# Side-chain changes in a minibinder against an acetyltransferase

Target acetyltransferase: MKSQMNLGTKAYEQIEKIVPINQKLVQELNTGVHSGDEVRQTVSQIINEKIDPSTEIRLPFWTDFGRNLHIGKNVFINSGSMFTDMGGIYLGDNVLIGPNVTIASVNHRIDPEQRRHLDLKSVYIHDNAWIGSNVTVIPGVVIGENSIVGAGAVVTKNVPANTIVGGVPAQIIRTIKGEN

Starting 73-residue minibinder: MSKVEKYEKAKEKAMKKLRKEYKKAQKIKGDKGVTKEDFEDMEAMLVLSSAFGKTPSEMLEEALKIIKEKLKS

Structure prediction before any mutation:
Amino acid sequence: MKSQMNLGTKAYEQIEKIVPINQKLVQELNTGVHSGDEVRQTVSQIINEKIDPSTEIRLPFWTDFGRNLHIGKNVFINSGSMFTDMGGIYLGDNVLIGPNVTIASVNHRIDPEQRRHLDLKSVYIHDNAWIGSNVTVIPGVVIGENSIVGAGAVVTKNVPANTIVGGVPAQIIRTIKGEN
Amino acid sequence: MSKVEKYEKAKEKAMKKLRKEYKKAQKIKGDKGVTKEDFEDMEAMLVLSSAFGKTPSEMLEEALKIIKEKLKS
Repeated sequence: MKSQMNLGTKAYEQIEKIVPINQKLVQELNTGVHSGDEVRQTVSQIINEKIDPSTEIRLPFWTDFGRNLHIGKNVFINSGSMFTDMGGIYLGDNVLIGPNVTIASVNHRIDPEQRRHLDLKSVYIHDNAWIGSNVTVIPGVVIGENSIVGAGAVVTKNVPANTIVGGVPAQIIRTIKGEN
Repeated sequence: MSKVEKYEKAKEKAMKKLRKEYKKAQKIKGDKGVTKEDFEDMEAMLVLSSAFGKTPSEMLEEALKIIKEKLKS
């Protein structure tokens, strides 16, 4: 799902009040020593939703907004991942996120006269997907269930279910066969 | 249907309805009713609905109220 949001609109002004709150929480989370339960508690505040106890998040953990990031059950997020989630980022159940992954849901405009304004494009990562280390997912991408994104890939298009992709830009390598 | 698929479809359904009602409003009053800027703000609020603790349907209902009021004034 996508929309435009211009600077100076009511929507923009409302979300600008959330950003400093998020930045404070992210700094608190990534400073000092925290137990797994403390990490889940602080991330629950960042995303404004309860993190399931089965989900594990390694630090550092980065968001630039926080309140439009949605995390399922039994998710694992490795260190150094960054979510620009204003446009919506949805992680299904059992999703594995490798270290230093970037998932973006916000673009600036192609037209330089409009450059400062935002395009919001939701990202959906379906159940059991595995995102390798150092992957970039651009705004608006849907990654189908059970699919694998090879390390270092730049995902610019939807990935079908049960599919392995890799490279820059990411291309289909093969399907993942089911066995009865 | 997965939880993510259900959420994705709910947001798309709400957005389709909003866009349909904007087109109707444009035929009635043009920019004297609901401007393009008003509509873009409503779209953005729908994308951001969860950030404000609202469902896509609740945010849509708020937008439809605003459209109705602007068509009356």

Binder helix 1 lies against target strand residues M1, Y90 and Y124. Helix 2 covers a largely hydrophobic patch including target M5, A11, I15, F65 and M86, next to polar R67 and N68.

All structures and binding effects here are computed and would need confirming by experiment. Each mutant is built on and compared with the baseline, the best design so far.

## 1. E5H+M15F

Binder E5 grazes target H126, and binder M15 rests on target M1. Honestly, this mutant looks like a wash in the prediction, so the baseline stays. H5 packs on target H126 and F15 takes over the M1 contact, while binder D41 loses its hydrogen bond to the target K10 backbone. These small differences may cancel.

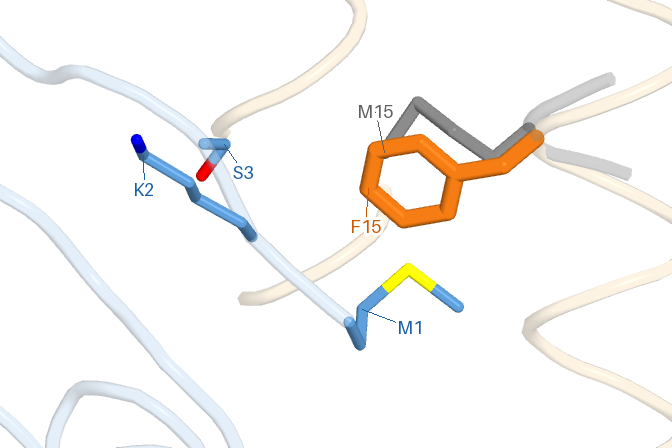
M15F beside target M1, K2 and S3, with the old side chain gray, the new one orange and target residues blue. These views use one predicted model apiece and draw its polar contacts as dashes; the description keeps to bonds found in a majority of the models.

## 2. E8Y+E12Q

Binder E8 lies against target Y124, and binder E12 just reaches target M1. Together the changes make the binder's predicted binding far better, and both enter the baseline. Y8 packs on target Y90 as well as Y124, while Q12 stays marginal. Binder V4 and Y7 also reach target H70. A ring probably suits these tyrosines better than a carboxylate, though neither change is tested alone.

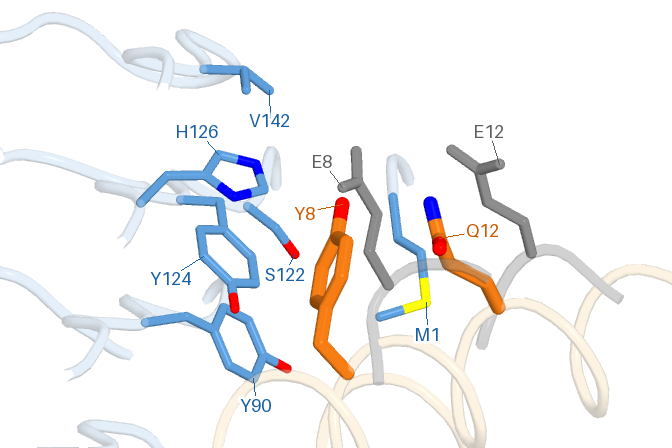
E8Y+E12Q near target M1, Y90 and Y124.

## 3. A44D+V47L

Binder A44 sits on target M5. Binder V47 contacts target G87 and L120, and its backbone hydrogen-bonds to N68. Introducing the pair sharply lowers predicted affinity, and it is dropped. The complex cannot be modelled reliably. Burying a charge against methionine could be responsible, as could crowding by the longer leucine.

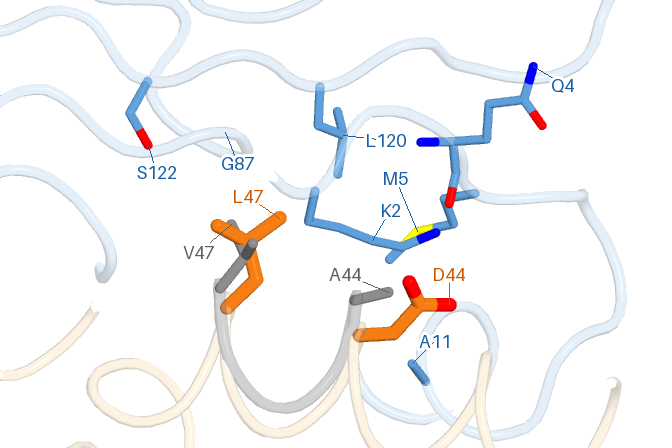
A44D+V47L near target M5, G87 and L120.

## 4. E43M+A51I

Binder E43 brushes target S3. Binder A51 packs on target F65 and R67, with backbone hydrogen bonding to R67. This mutant looks like a big step backward in the model and is not kept. M43 packs on target S3 and I51 reaches I18, but the hydrogen bonding from position 51 disappears, and helix 1 loses contacts with target H70 and Y90. Isoleucine may hold the helix away from the target loop.

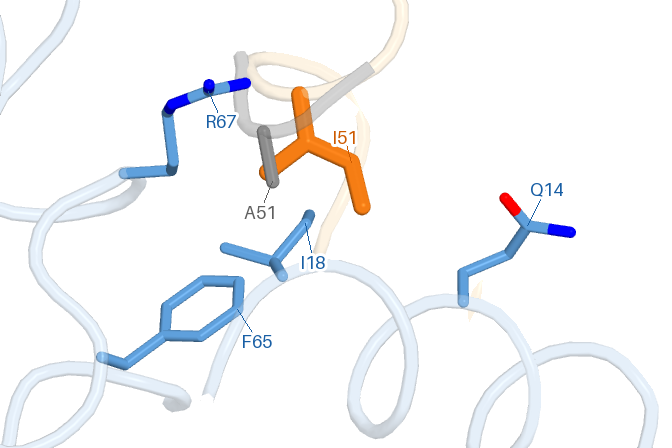
A51I beside target I18, F65 and R67.

## 5. E5L+Y8E+A51M

Binder E5 now skims target Y124, binder Y8 packs on target Y90 and Y124, and binder A51 lies against target F65 and R67. These changes make computed binding far worse, so the baseline stands. No dependable binding arrangement emerges. Removing the ring at 8 and adding bulk at 51 are both plausible causes.

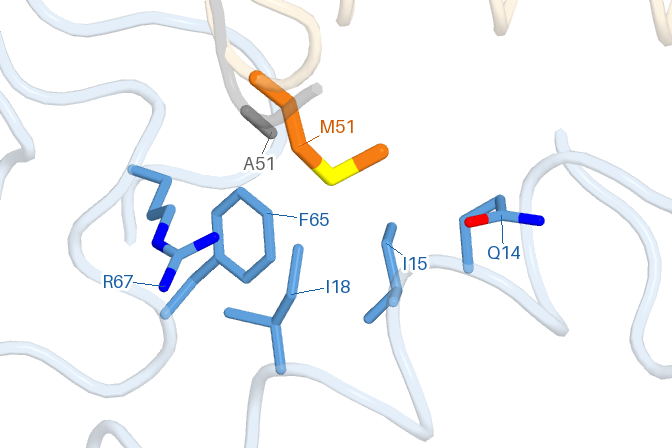
A51M near target I18, F65 and R67.

## 6. A51G+F52Y

Binder A51 contacts target F65 and R67, while binder F52 covers target Q14, I15 and I18. Introducing the pair raises predicted affinity, and both changes are carried forward. G51 touches the target only lightly. Y52 still packs on target Q14 and I15 and adds a hydrogen bond to the A11 backbone, while binder L48 gains target M5. The new hydroxyl may anchor the ring as glycine lets the helix settle, but their contributions cannot be separated.

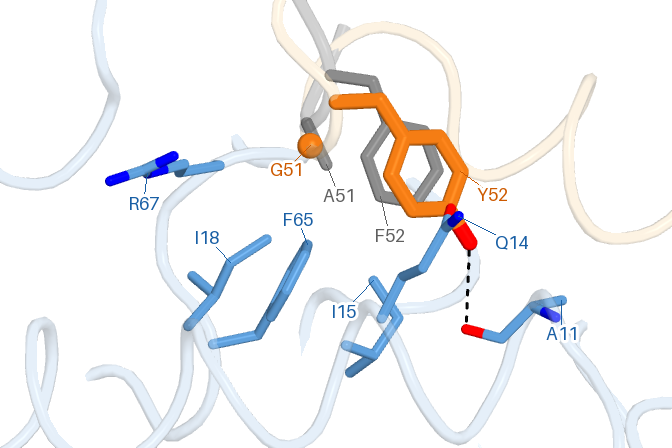
A51G+F52Y near target A11, Q14, I15, F65 and R67.

## 7. D41N+E43W

Binder D41 contacts target K10 and hydrogen-bonds to the A11 backbone, and binder E43 grazes target S3. Honestly, the prediction looks like a large step backward, and the baseline holds. N41 loses the hydrogen bond, W43 packs on target S3, and binder K11, Q12 and M15 all leave target M1. Asparagine probably accepts a backbone hydrogen bond less well than aspartate, and tryptophan may disturb the target's N-terminus.

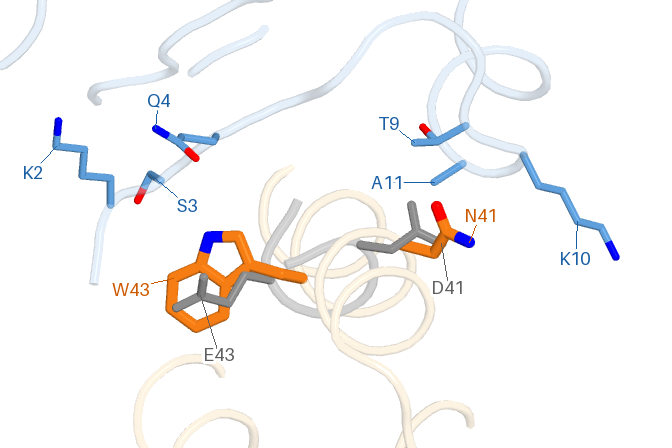
D41N+E43W near target S3, T9, K10 and A11.

## 8. V4A+D41G

Binder V4 nestles against target H70, I71 and Y90, and binder D41 bonds to the target A11 backbone. The changes make the modelled binder bind far worse and are discarded. Its position on the target becomes uncertain. Trimming both side chains plausibly weakens an anchor on each helix.

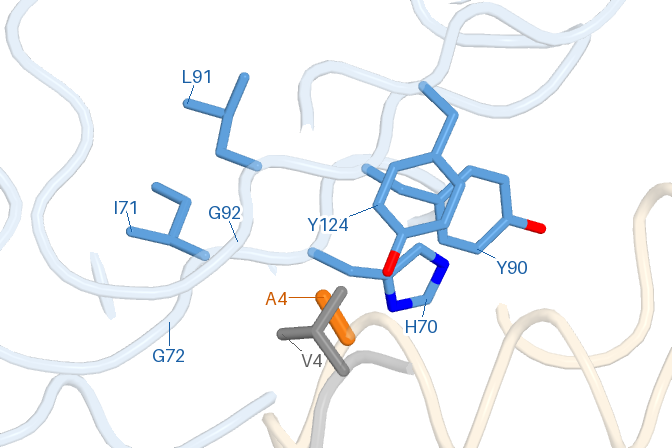
V4A beside target H70, I71 and Y90.

## 9. V4H+M45I

Binder V4 contacts target H70, I71 and Y90, while binder M45 lies over target K10 and A11. Introducing this pair greatly lowers expected affinity, leaving the baseline unchanged. The model gives no trustworthy placement. Histidine may fit the valine's niche poorly, or branched isoleucine may lack methionine's flexible reach.

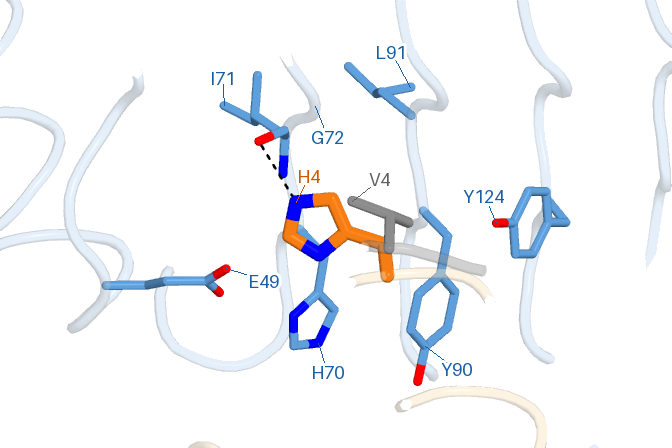
V4H near target E49, H70, I71 and Y90.

## 10. E43K+G51L

Binder E43 is at the fringe of target S3, and binder G51 lightly touches target I18, F65 and R67. This mutant looks like a major predicted setback and is not kept. K43 packs on target S3 and L51 on I18, but helix 1 again loses contacts with target H70 and Y90. The resemblance to mutant 4 suggests that bulk at 51 displaces the binder, although both mutants also change position 43.

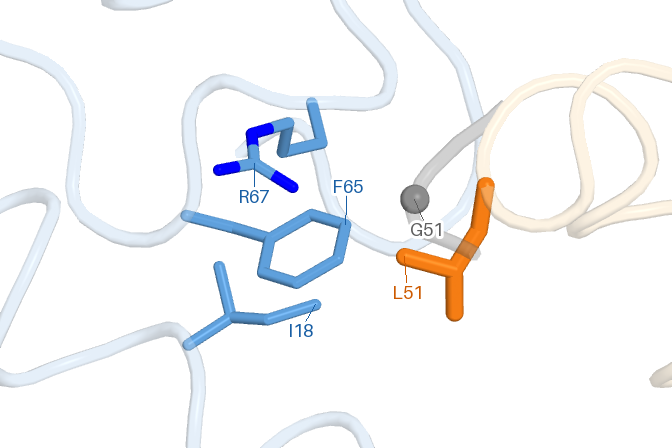
G51L beside target I18, F65 and R67.

## 11. Y7R+K11M+V47T

Binder Y7 packs on target H70 and Y90. Binder K11 contacts target M1 and hydrogen-bonds to N68 and Y90, while binder V47 touches target M1, G87 and L120. The changes make predicted binding better, and all three join the baseline.

R7 keeps the tyrosine's packing partners and adds a salt bridge to target E49. M11 retains target M1 but gives up the hydrogen bonds. T47, shaped much like valine, keeps target G87, L120 and the backbone bond to N68, and adds a hydrogen bond to S3. Gaining polar partners with little loss of packing may explain the joint benefit.

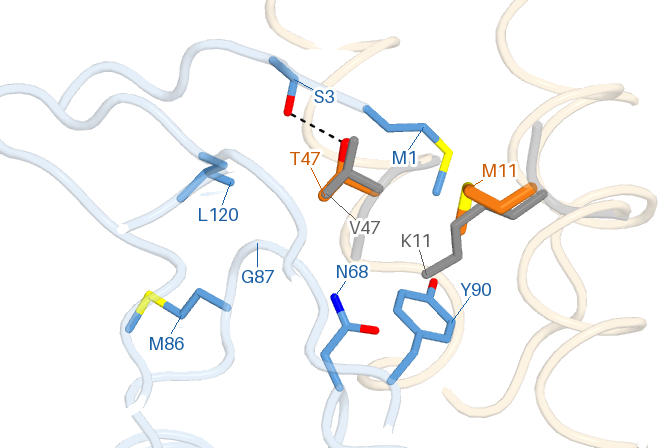
K11M+V47T near target M1, S3, N68, G87 and L120.

## 12. V4Y+Q12I

Binder V4 sits against target H70, I71 and Y90, and binder Q12 now rests on target M1. Introducing these changes lowers computed affinity substantially, so they are dropped. Y4 hydrogen-bonds to target E49 and the I71 backbone but leaves Y90. I12 keeps target M1, binder Y8 loses it, and binder E5 approaches the like-charged target D127. The larger ring may shift helix 1 unfavorably despite its new bonds.

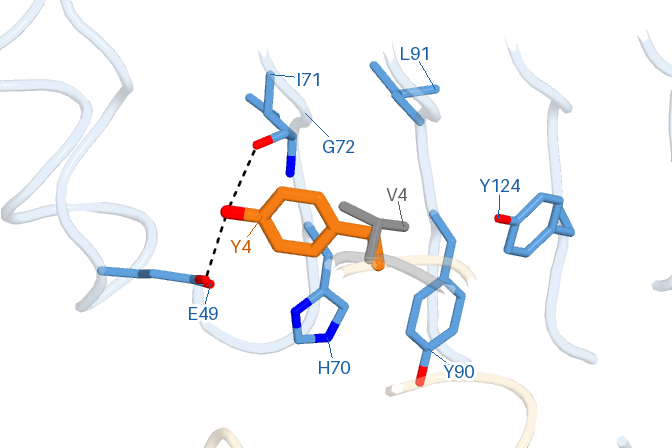
V4Y near target E49, H70, I71 and Y90.

## 13. R7P+E43I+L48F

Binder R7 pairs with target E49 and packs on H70 and Y90. Binder E43 skims target S3, and binder L48 sits among target M5, I15, F65 and M86. Honestly, this looks like a long step backward in the model, and the baseline stays. The binder shifts: P7 retains only target Y90, I43 packs on S3, and F48 spreads toward A11, Q14 and L120 while leaving M86. Proline removes the salt bridge and probably distorts the helix, and phenylalanine may overfill the patch.

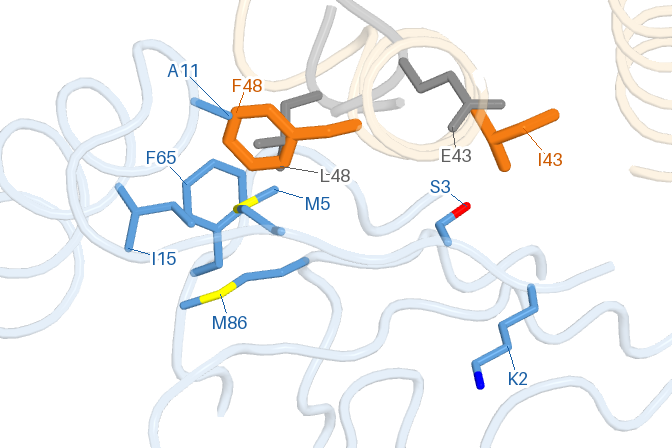
E43I+L48F near target S3, M5, I15, F65 and M86.

## 14. R7Y+G51A

Binder R7 forms a salt bridge with target E49, and the backbone of binder G51 now hydrogen-bonds to target R67. Restoring the starting residues makes predicted binding far worse, so the baseline is kept. Y7 still packs on target H70 and Y90 and A51 touches F65, but both polar links vanish. Binder T47, L48 and Y52 also lose some packing. At least one of R7 and G51 appears to matter considerably.

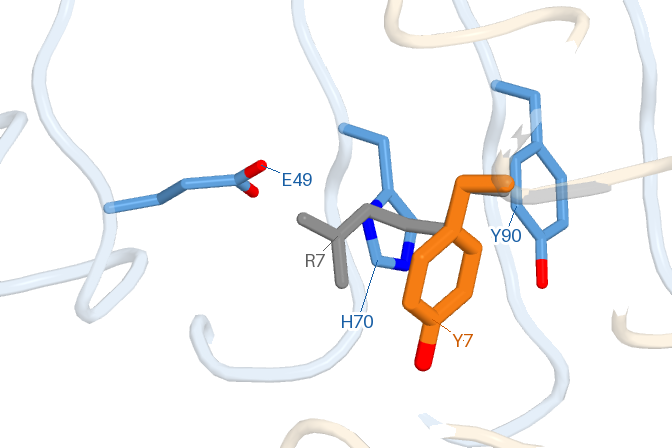
R7Y beside target E49, H70 and Y90.

## 15. Q12W+L48T

Binder Q12 contacts target M1, and binder L48 packs among target M5, I15, F65 and M86. Introducing the pair keeps predicted affinity about level, and the baseline remains. W12 stays on target M1, T48 retains only I15, and binder Y52 loses its bond to the target A11 backbone. The contacts do not explain why these losses cost so little.

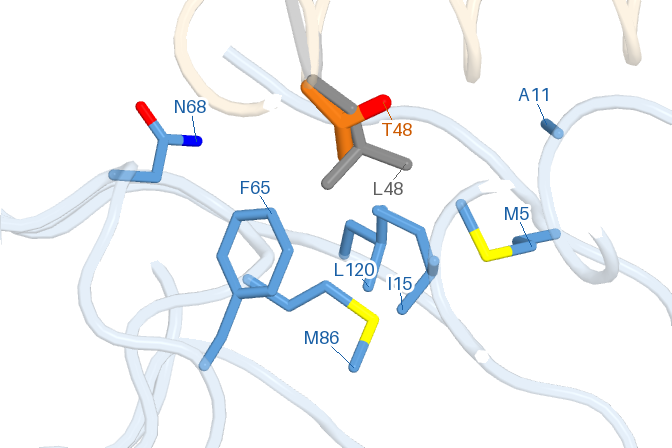
L48T near target M5, I15, F65 and M86.

## 16. L48M+S50K

Binder L48 occupies the hydrophobic patch, while binder S50 hydrogen-bonds to target N68 and the R67 backbone. This mutant looks like a wash in the prediction and is not adopted. M48 keeps target M5, I15 and M86, trading F65 for A11. K50 forms a salt bridge with target E49 and bonds to the backbones of I47, R67 and L69, but binder R7 leaves target H70 and Y90. The gains and losses may offset each other.

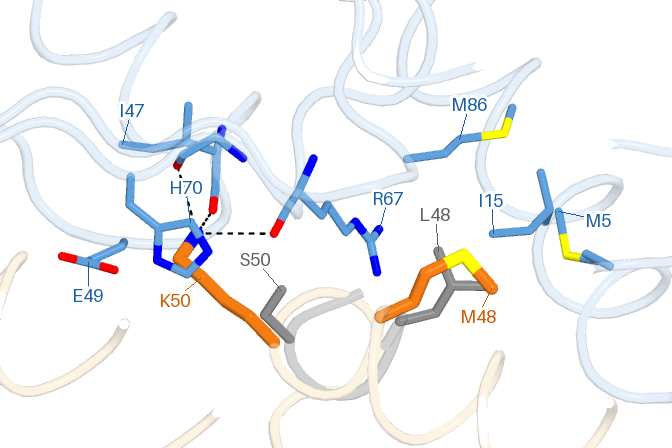
L48M+S50K near target M5, I15, E49, R67 and M86.

## The best design

Mutant 11 is the overall best. It carries Y7R+E8Y+K11M+E12Q+V47T+A51G+F52Y and is predicted to bind far better than the start, with a confidently modelled interface.

Final sequence: MSKVEKRYKAMQKAMKKLRKEYKKAQKIKGDKGVTKEDFEDMEAMLTLSSGYGKTPSEMLEEALKIIKEKLKS

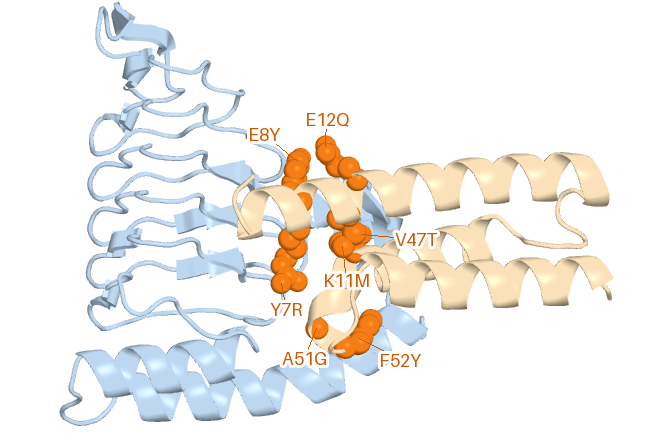
The whole final complex, with the target pale blue, the binder pale orange and side chains that differ from the start as orange spheres.

## What this target wants

Every mutant combines changes, so preferences at single positions are inferences.

On helix 1, the predictions favor a compact valine at 4 against target H70, I71 and Y90, an arginine at 7 reaching target E49, and an aromatic ring at 8 against target Y90 and Y124. Methionine at 11 suits target M1.

On helix 2, they favor aspartate at 41 and tyrosine at 52, both bonding to the target A11 backbone, with alanine at 44 and methionine at 45 packing nearby. Threonine at 47 supplies a small polar partner for target S3, and glycine at 51 leaves room beside target F65 and R67. Leucine at 48 fills the hydrophobic patch, though methionine and threonine are tolerated in the combinations tried.

The predictions argue against bulk at 51, proline at 7, charge at 44, and replacing V4 or D41. Every mutant that changes E43 also fares badly, although the accompanying changes could be responsible.